Editing a nanobody against a Pedobacter DUF433 protein

The nanobody covers a patch of helices and loops on a DUF433 domain-containing protein from Pedobacter. The helices present several acidic side chains and a leucine, while the loops contribute an arginine, a histidine and a scattering of hydrophobic residues. All the structures and binding outcomes described here come from computation, and none has been measured.

Target sequence: MKSQESKLLERITFIPGLMGGKPTIRGNRFTVIDIMELLSSGMTHEQILEEHPILEADDIKAALVFSTKQLRDEYVSSPVFQTIQKYNFVLKFPAINLQEI

Starting nanobody: QVQLQESGGGSVQAGGSLKLSCAASGRTSEIALMGWFRQAPGQDREFVATIRRRGKTEYADSVKGRFTISRDNAKNTGYLQMNSLKPEDTAVYYCAAARSSLSTEEDSFDYWGQGTQVTVSS

Residues are numbered sequentially along each chain, without an antibody numbering scheme. At the start, all three binding loops reach the target: CDR1 lies by its Arg29 and His52, CDR2 by Glu50, Glu51 and Pro53, and CDR3 stretches from Met19 and Arg29 across Asp34, Glu37 and Leu38 to His52. Each step begins from the best design so far, and only improvements are carried forward.

Step 1 is Ala32Pro/Leu102Asp, and by the model the variant is far less likely to bind. The binder's Ala32, in CDR1, rests against target His52, and its Leu102, in CDR3, against target Glu37 and Leu38. After the edits there is no dependable prediction of the complex. Proline may distort its loop, and aspartate brings negative charge to an acidic helix, but the two effects cannot be separated.

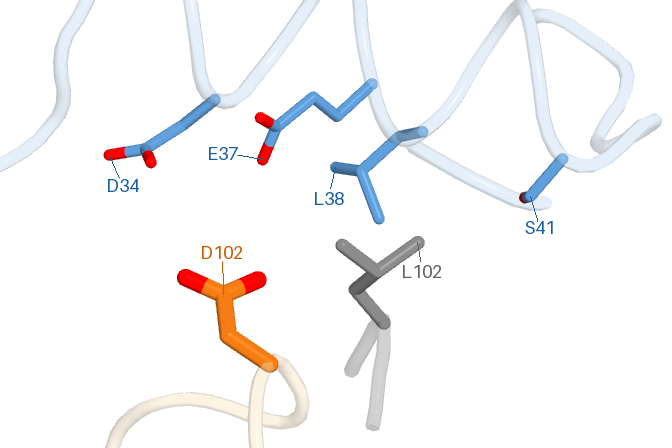
Leu102Asp is shown near target Asp34, Glu37, Leu38 and Ser41, with the old side chain gray, the new one orange and the target's residues blue. These views use one predicted model apiece and draw its polar contacts as dashes; the text follows the consensus of the predictions, so the two can differ.

Step 2, Ser101Phe, makes predicted binding much less likely. In CDR3, Ser101 hydrogen bonds to target His52 through both its backbone and its hydroxyl. With phenylalanine there, the model cannot place the nanobody reliably. A plausible reading is that a residue held so close to the target has no room for a ring.

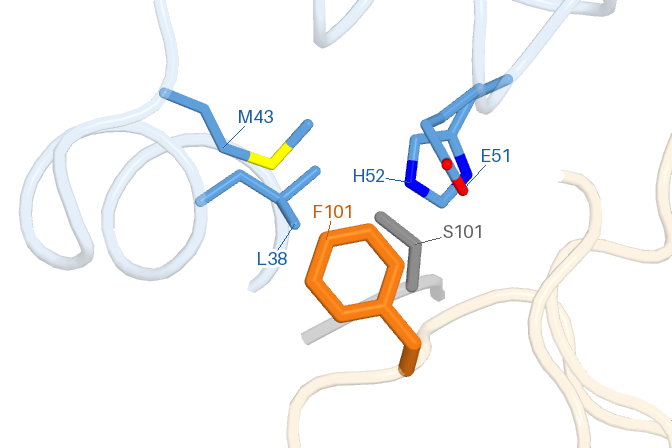
Ser101Phe is shown with target Leu38, Met43, Glu51 and His52.

In step 3, Ser100Leu leaves the nanobody less likely to bind, by the model. The CDR3 serine only grazes target Phe30, Leu38 and His52, whereas leucine presses against these and Asp34. Elsewhere, binder Ser101 gains a hydrogen bond to target Glu51. Around target Arg29, binder Tyr111 loses its hydrogen bond, and binder Arg27 replaces Arg99 as a close positive neighbor. That rearrangement may cost more than the leucine earns, so added contact need not mean a better design.

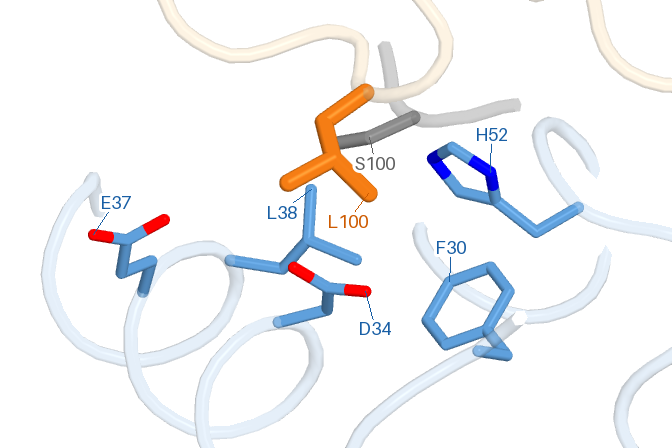
Ser100Leu is shown among target Phe30, Asp34, Glu37, Leu38 and His52.

Step 4 tries Ser101Trp, which the model finds far less likely to bind. The serine that bonds to target His52 gives way to the largest side chain, and no trustworthy complex emerges. This agrees with the phenylalanine result and strengthens the inference that space here is tight.

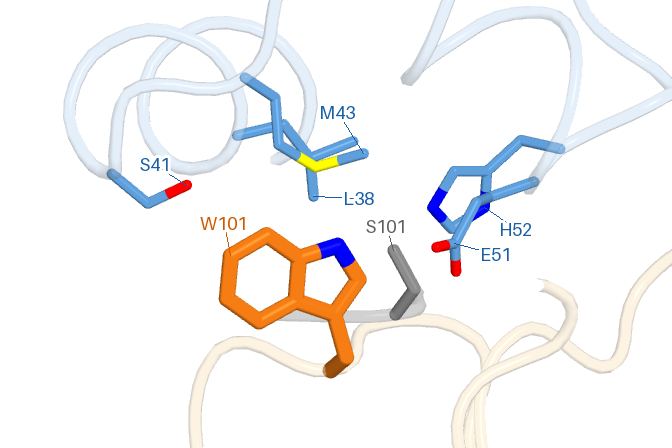
Ser101Trp is shown with target Leu38, Ser41, Met43, Glu51 and His52.

With Ile31Glu in step 5, modelled binding becomes far less likely. The CDR1 isoleucine makes only glancing contact with target Glu51 and Pro53, yet the variant cannot be positioned with confidence. Such light contacts do not explain the loss. Isoleucine may support the loop's shape, or the acidic surface may repel the added charge.

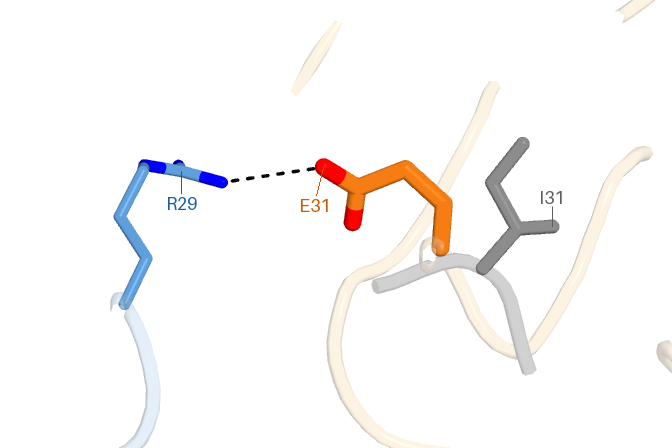
Ile31Glu is shown with target Arg29.

Step 6, Glu30Asp, gives a design that is less likely to bind, by the model. Glu30 in CDR1 lies along target Arg29 and forms a salt bridge with it. Aspartate has the same charge but is one methylene shorter, and it scarcely reaches target Arg29 and Ile54. Binder Tyr111 also loses its hydrogen bond to that arginine. Reach appears to matter here, since keeping the charge is not enough.

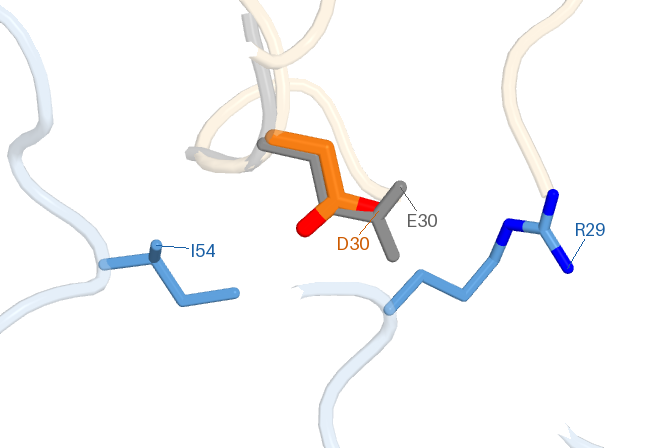
Glu30Asp is shown beside target Arg29 and Ile54.

Step 7 combines Glu30Phe/Arg52Ser, and the predicted chance of binding falls sharply. The edits remove the binder's salt bridge to target Arg29 and the CDR2 arginine that leans on target Glu51. The resulting complex is too uncertain for new contacts to be read. Each edit takes a complementary charge away from the interface, and either or both could be responsible.

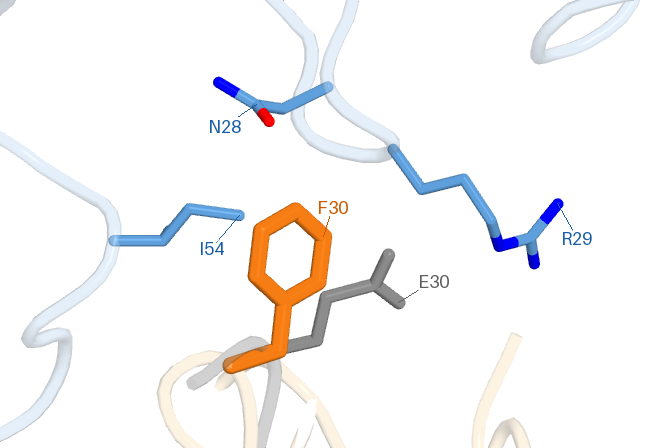
Glu30Phe is shown near target Asn28, Arg29 and Ile54, with the variant laid onto the earlier design's pose.

In step 8, Arg99Ala/Ser101His is far less likely to bind, according to the model. Arg99 in CDR3 touches target Met19 and Arg29 and forms a salt bridge with Asp34, while binder Ser101 bonds to target His52. The variant has no reliable placement. Alanine cannot make the bridge, and histidine puts another ring at position 101, but their shares of the loss are unknown.

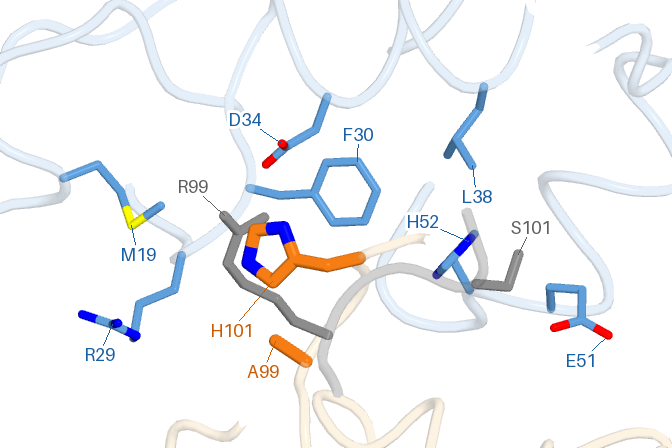
Arg99Ala/Ser101His is shown with target Met19, Arg29, Phe30, Asp34, Leu38, Glu51 and His52.

Step 9, Arg54Thr, leaves the nanobody about as likely to bind, by the model. Threonine keeps this CDR2 position against target Glu50 and Glu51 but gives up the salt bridge to Glu50. Binder Arg52 gains a salt bridge and Ser101 a hydrogen bond, both to target Glu51, while binder Ala32 loses contact with target His52 and binder Arg53 loses its backbone bond to Glu51. The gains and losses may roughly cancel. The starting sequence remains the best design so far.

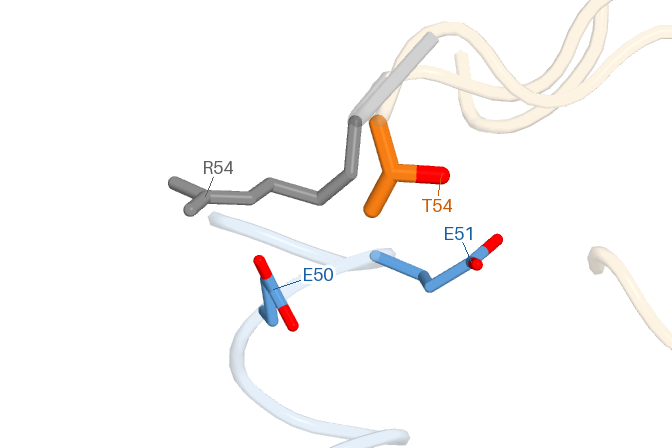
Arg54Thr is shown next to target Glu50 and Glu51.

Step 10 is Ala32Ser, and the model finds it more likely to bind. Where alanine simply rests against target His52, serine hydrogen bonds to that histidine and to the backbone of target Glu51. The hydroxyl probably helps by finding polar partners while adding very little bulk. This becomes the best design so far, and Ser32 is carried forward.

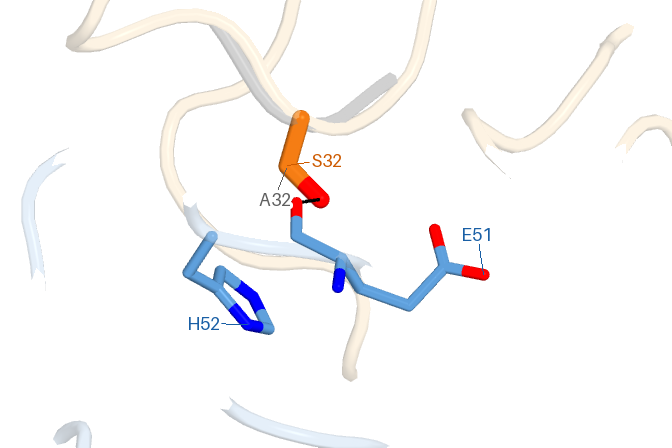
Ala32Ser is shown next to target Glu51 and His52.

In step 11, Ser32Asp makes binding far less likely in the model. Serine's bonds to target Glu51 and His52 give way to a complex that cannot be predicted with any assurance. Aspartate is larger, cannot ordinarily donate a hydrogen bond from its side chain, and puts negative charge beside a glutamate. Any of these could explain the result, and serine stays.

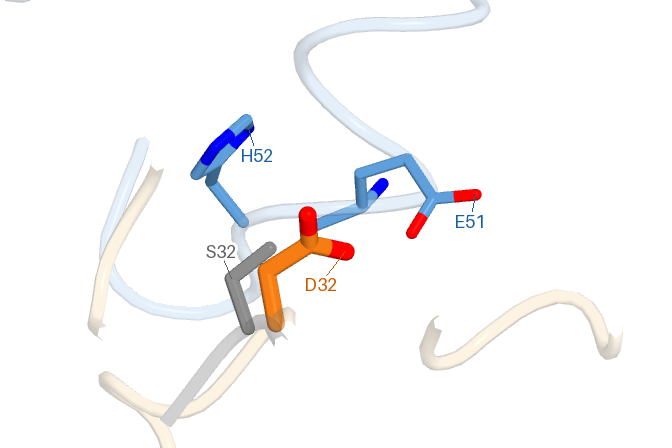
Ser32Asp is shown with target Glu51 and His52, with the variant laid onto the earlier design's pose.

Arg52Gln, in step 12, is much less likely to bind, by the model. In the best design so far, binder Arg52 only brushes target Glu51, and glutamine actually makes closer contact. However, binder Ser32 shifts its bond from the backbone of Glu51 to the side chain, binder Ser101 loses its backbone bond to target His52, and binder Glu30 no longer lies along target Arg29. The positive charge may help seat the nanobody on this acidic patch even without close contact.

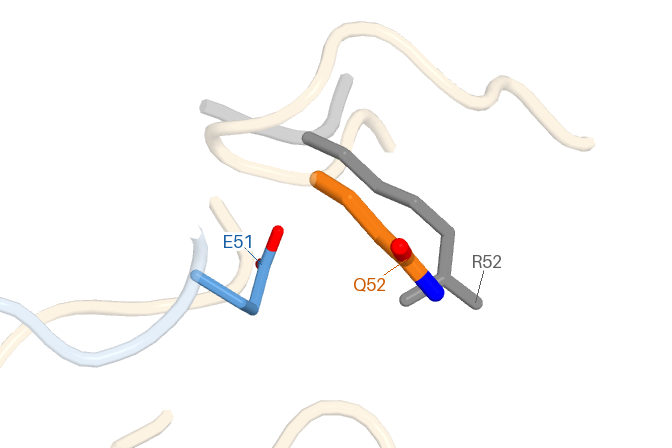
Arg52Gln is shown beside target Glu51.

Step 13 brings Ser100Asn, and predicted binding is far less likely. Serine sits lightly by target Phe30, Leu38 and His52, and with asparagine the model settles on no convincing arrangement. Since both leucine and asparagine fare worse than serine, the position probably favors a small residue. Burying an amide among largely hydrophobic neighbors may add a further cost.

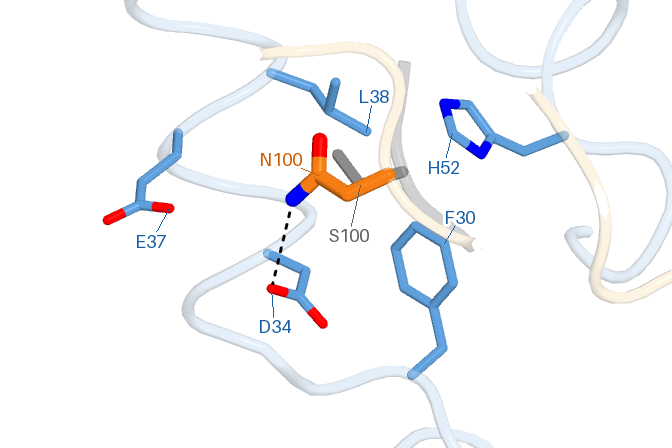
Ser100Asn is shown among target Phe30, Asp34, Glu37, Leu38 and His52.

Step 14, Arg53Phe, makes the nanobody more likely to bind, by the model. Like the arginine, this CDR2 phenylalanine bonds through its backbone to target Glu51 and lies against Glu51 and Pro53. Binder Ser32 gains packing against target His52, while binder Arg54 loses a salt bridge to Glu51. The contacts alone do not explain the gain, though an aromatic ring often sits well on a proline. Phe53 joins Ser32 in the best design so far.

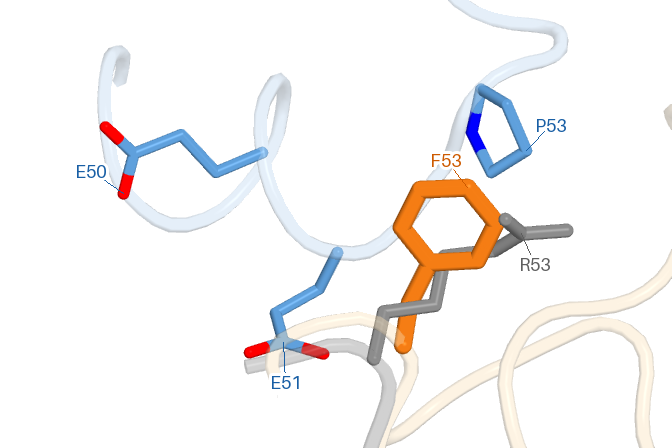
Arg53Phe is shown with target Glu50, Glu51 and Pro53.

In step 15, the model judges Arg99Ile less likely to bind. At this stage binder Arg99 touches target Met19 and Arg29, bonds to the backbone of Arg29 and bridges to Asp34. Isoleucine contacts only target Phe30, and a backbone bond between binder Ser29 and target Ile54 also disappears. Arginine's reach and polar bonds seem to outweigh the cost of sitting near the target's own arginine.

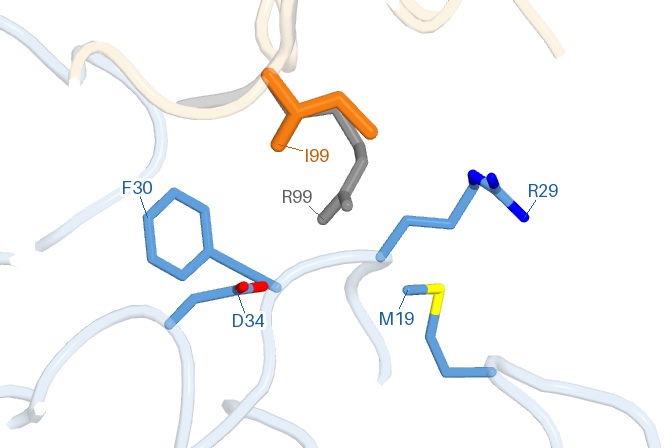
Arg99Ile is shown with target Met19, Arg29, Phe30 and Asp34.

Step 16 is Ser101Ala, and the modelled likelihood of binding is essentially unchanged. Alanine keeps the backbone bond to target His52 and loses the one made by the hydroxyl. Binder Ser29 also loses its bond to target Ile54, and binder Arg99 its contact with target Met19. The hydroxyl therefore looks dispensable, which suggests that small size is what matters at position 101. With no gain, the edit is not kept.

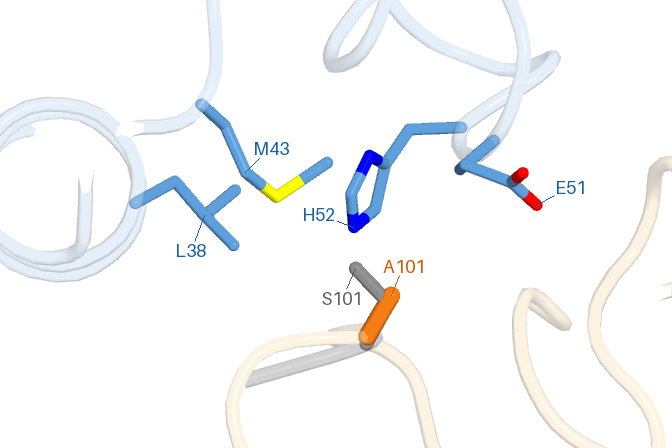
Ser101Ala is shown with target Leu38, Met43, Glu51 and His52.

With Arg52Lys in step 17, the design is about as likely to bind as before, by the model. Lysine rests against target Glu51, as arginine does in the best design so far. Set beside the large loss with neutral glutamine, this suggests that positive charge matters more here than the exact shape of the side chain. Arg52 is retained.

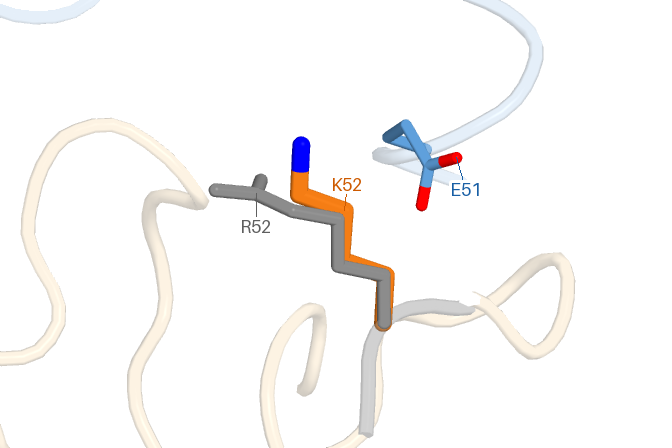
Arg52Lys is shown beside target Glu51.

Step 18, Ser101Thr, makes predicted binding less likely. Threonine preserves the backbone and side-chain bonds to target His52 and adds packing against it, while binder Arg99 gains contact with target Phe30. No lost contact accounts for the decline. The extra methyl group may crowd the site, which would fit both the tolerance of alanine and the much larger losses with rings.

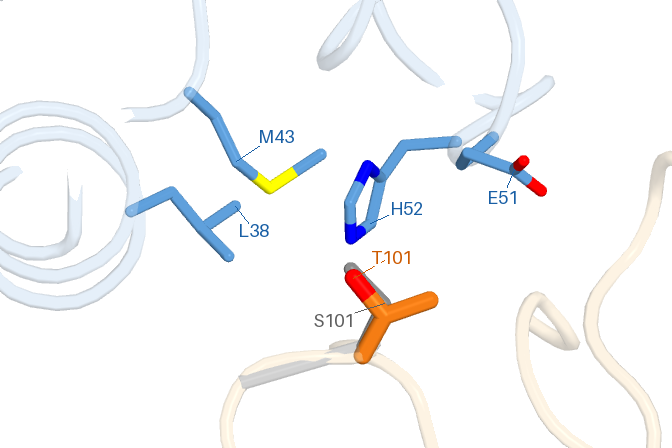
Ser101Thr is shown with target Leu38, Met43, Glu51 and His52.

Step 19 pairs Ser29Arg/Tyr111Trp, and the result is more likely to bind, by the model. Binder position 29, in CDR1, keeps its backbone-to-backbone bond with target Ile54. In CDR3, tyrosine's hydrogen bond to target Arg29 gives way to tryptophan lying against that arginine. The backbone of target Arg29 now bonds to binder Glu30 instead of Arg99, which gains contact with target Phe30. A broad aromatic ring is a good partner for an arginine, but neither edit is tested alone, so the credit belongs to the pair. Both are kept.

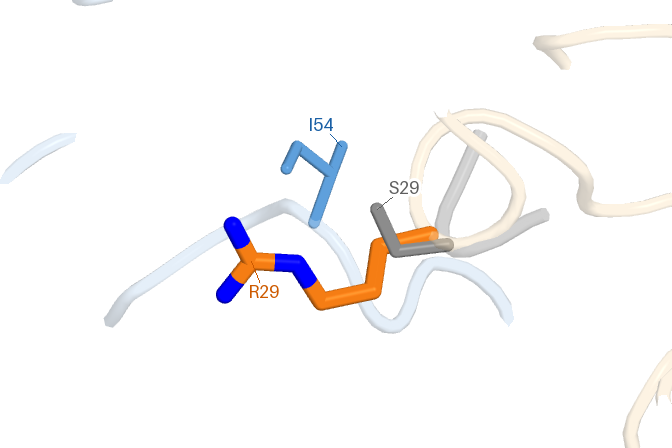
Ser29Arg is shown beside target Ile54.

The best design overall carries Ser29Arg/Ala32Ser/Arg53Phe/Tyr111Trp. By the model it is far more likely to bind than the starting nanobody, and its interface is predicted with confidence.

Final nanobody: QVQLQESGGGSVQAGGSLKLSCAASGRTREISLMGWFRQAPGQDREFVATIRFRGKTEYADSVKGRFTISRDNAKNTGYLQMNSLKPEDTAVYYCAAARSSLSTEEDSFDWWGQGTQVTVSS

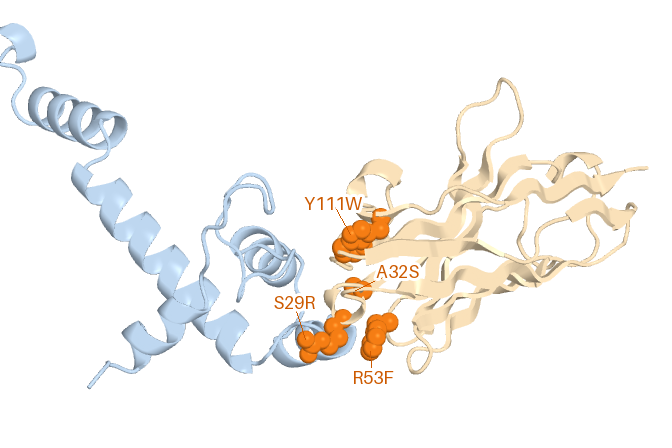
The whole final complex is shown with the target pale blue, the binder pale orange and the side chains that differ from the start as orange spheres.

The predictions favor a binder that fits closely around the target's stretch from Glu50 to Ile54. There, the binder does best with a small hydrogen-bonding serine at position 32, a positive arginine or lysine at 52, and phenylalanine at 53 against target Pro53. Backbone hydrogen bonds from binder positions 29, 53, 54 and 101 also hold this stretch, and position 54 tolerates threonine in place of arginine.

Around target Arg29 and Asp34, the predictions favor long charged side chains: glutamate at binder position 30 and arginine at 99. Tryptophan at 111 is favored together with arginine at binder position 29. In the final model, binder Arg27 bonds to target Asn28, binder Asp110 bridges to target Arg29, and binder Leu102 covers target Glu37 and Leu38, although no step isolates their contributions.

The predictions argue against side chains larger than serine at binder positions 100 and 101, against new acidic residues at 31, 32 and possibly 102, and against shortening Glu30 or removing the positive charge at 52 or 99.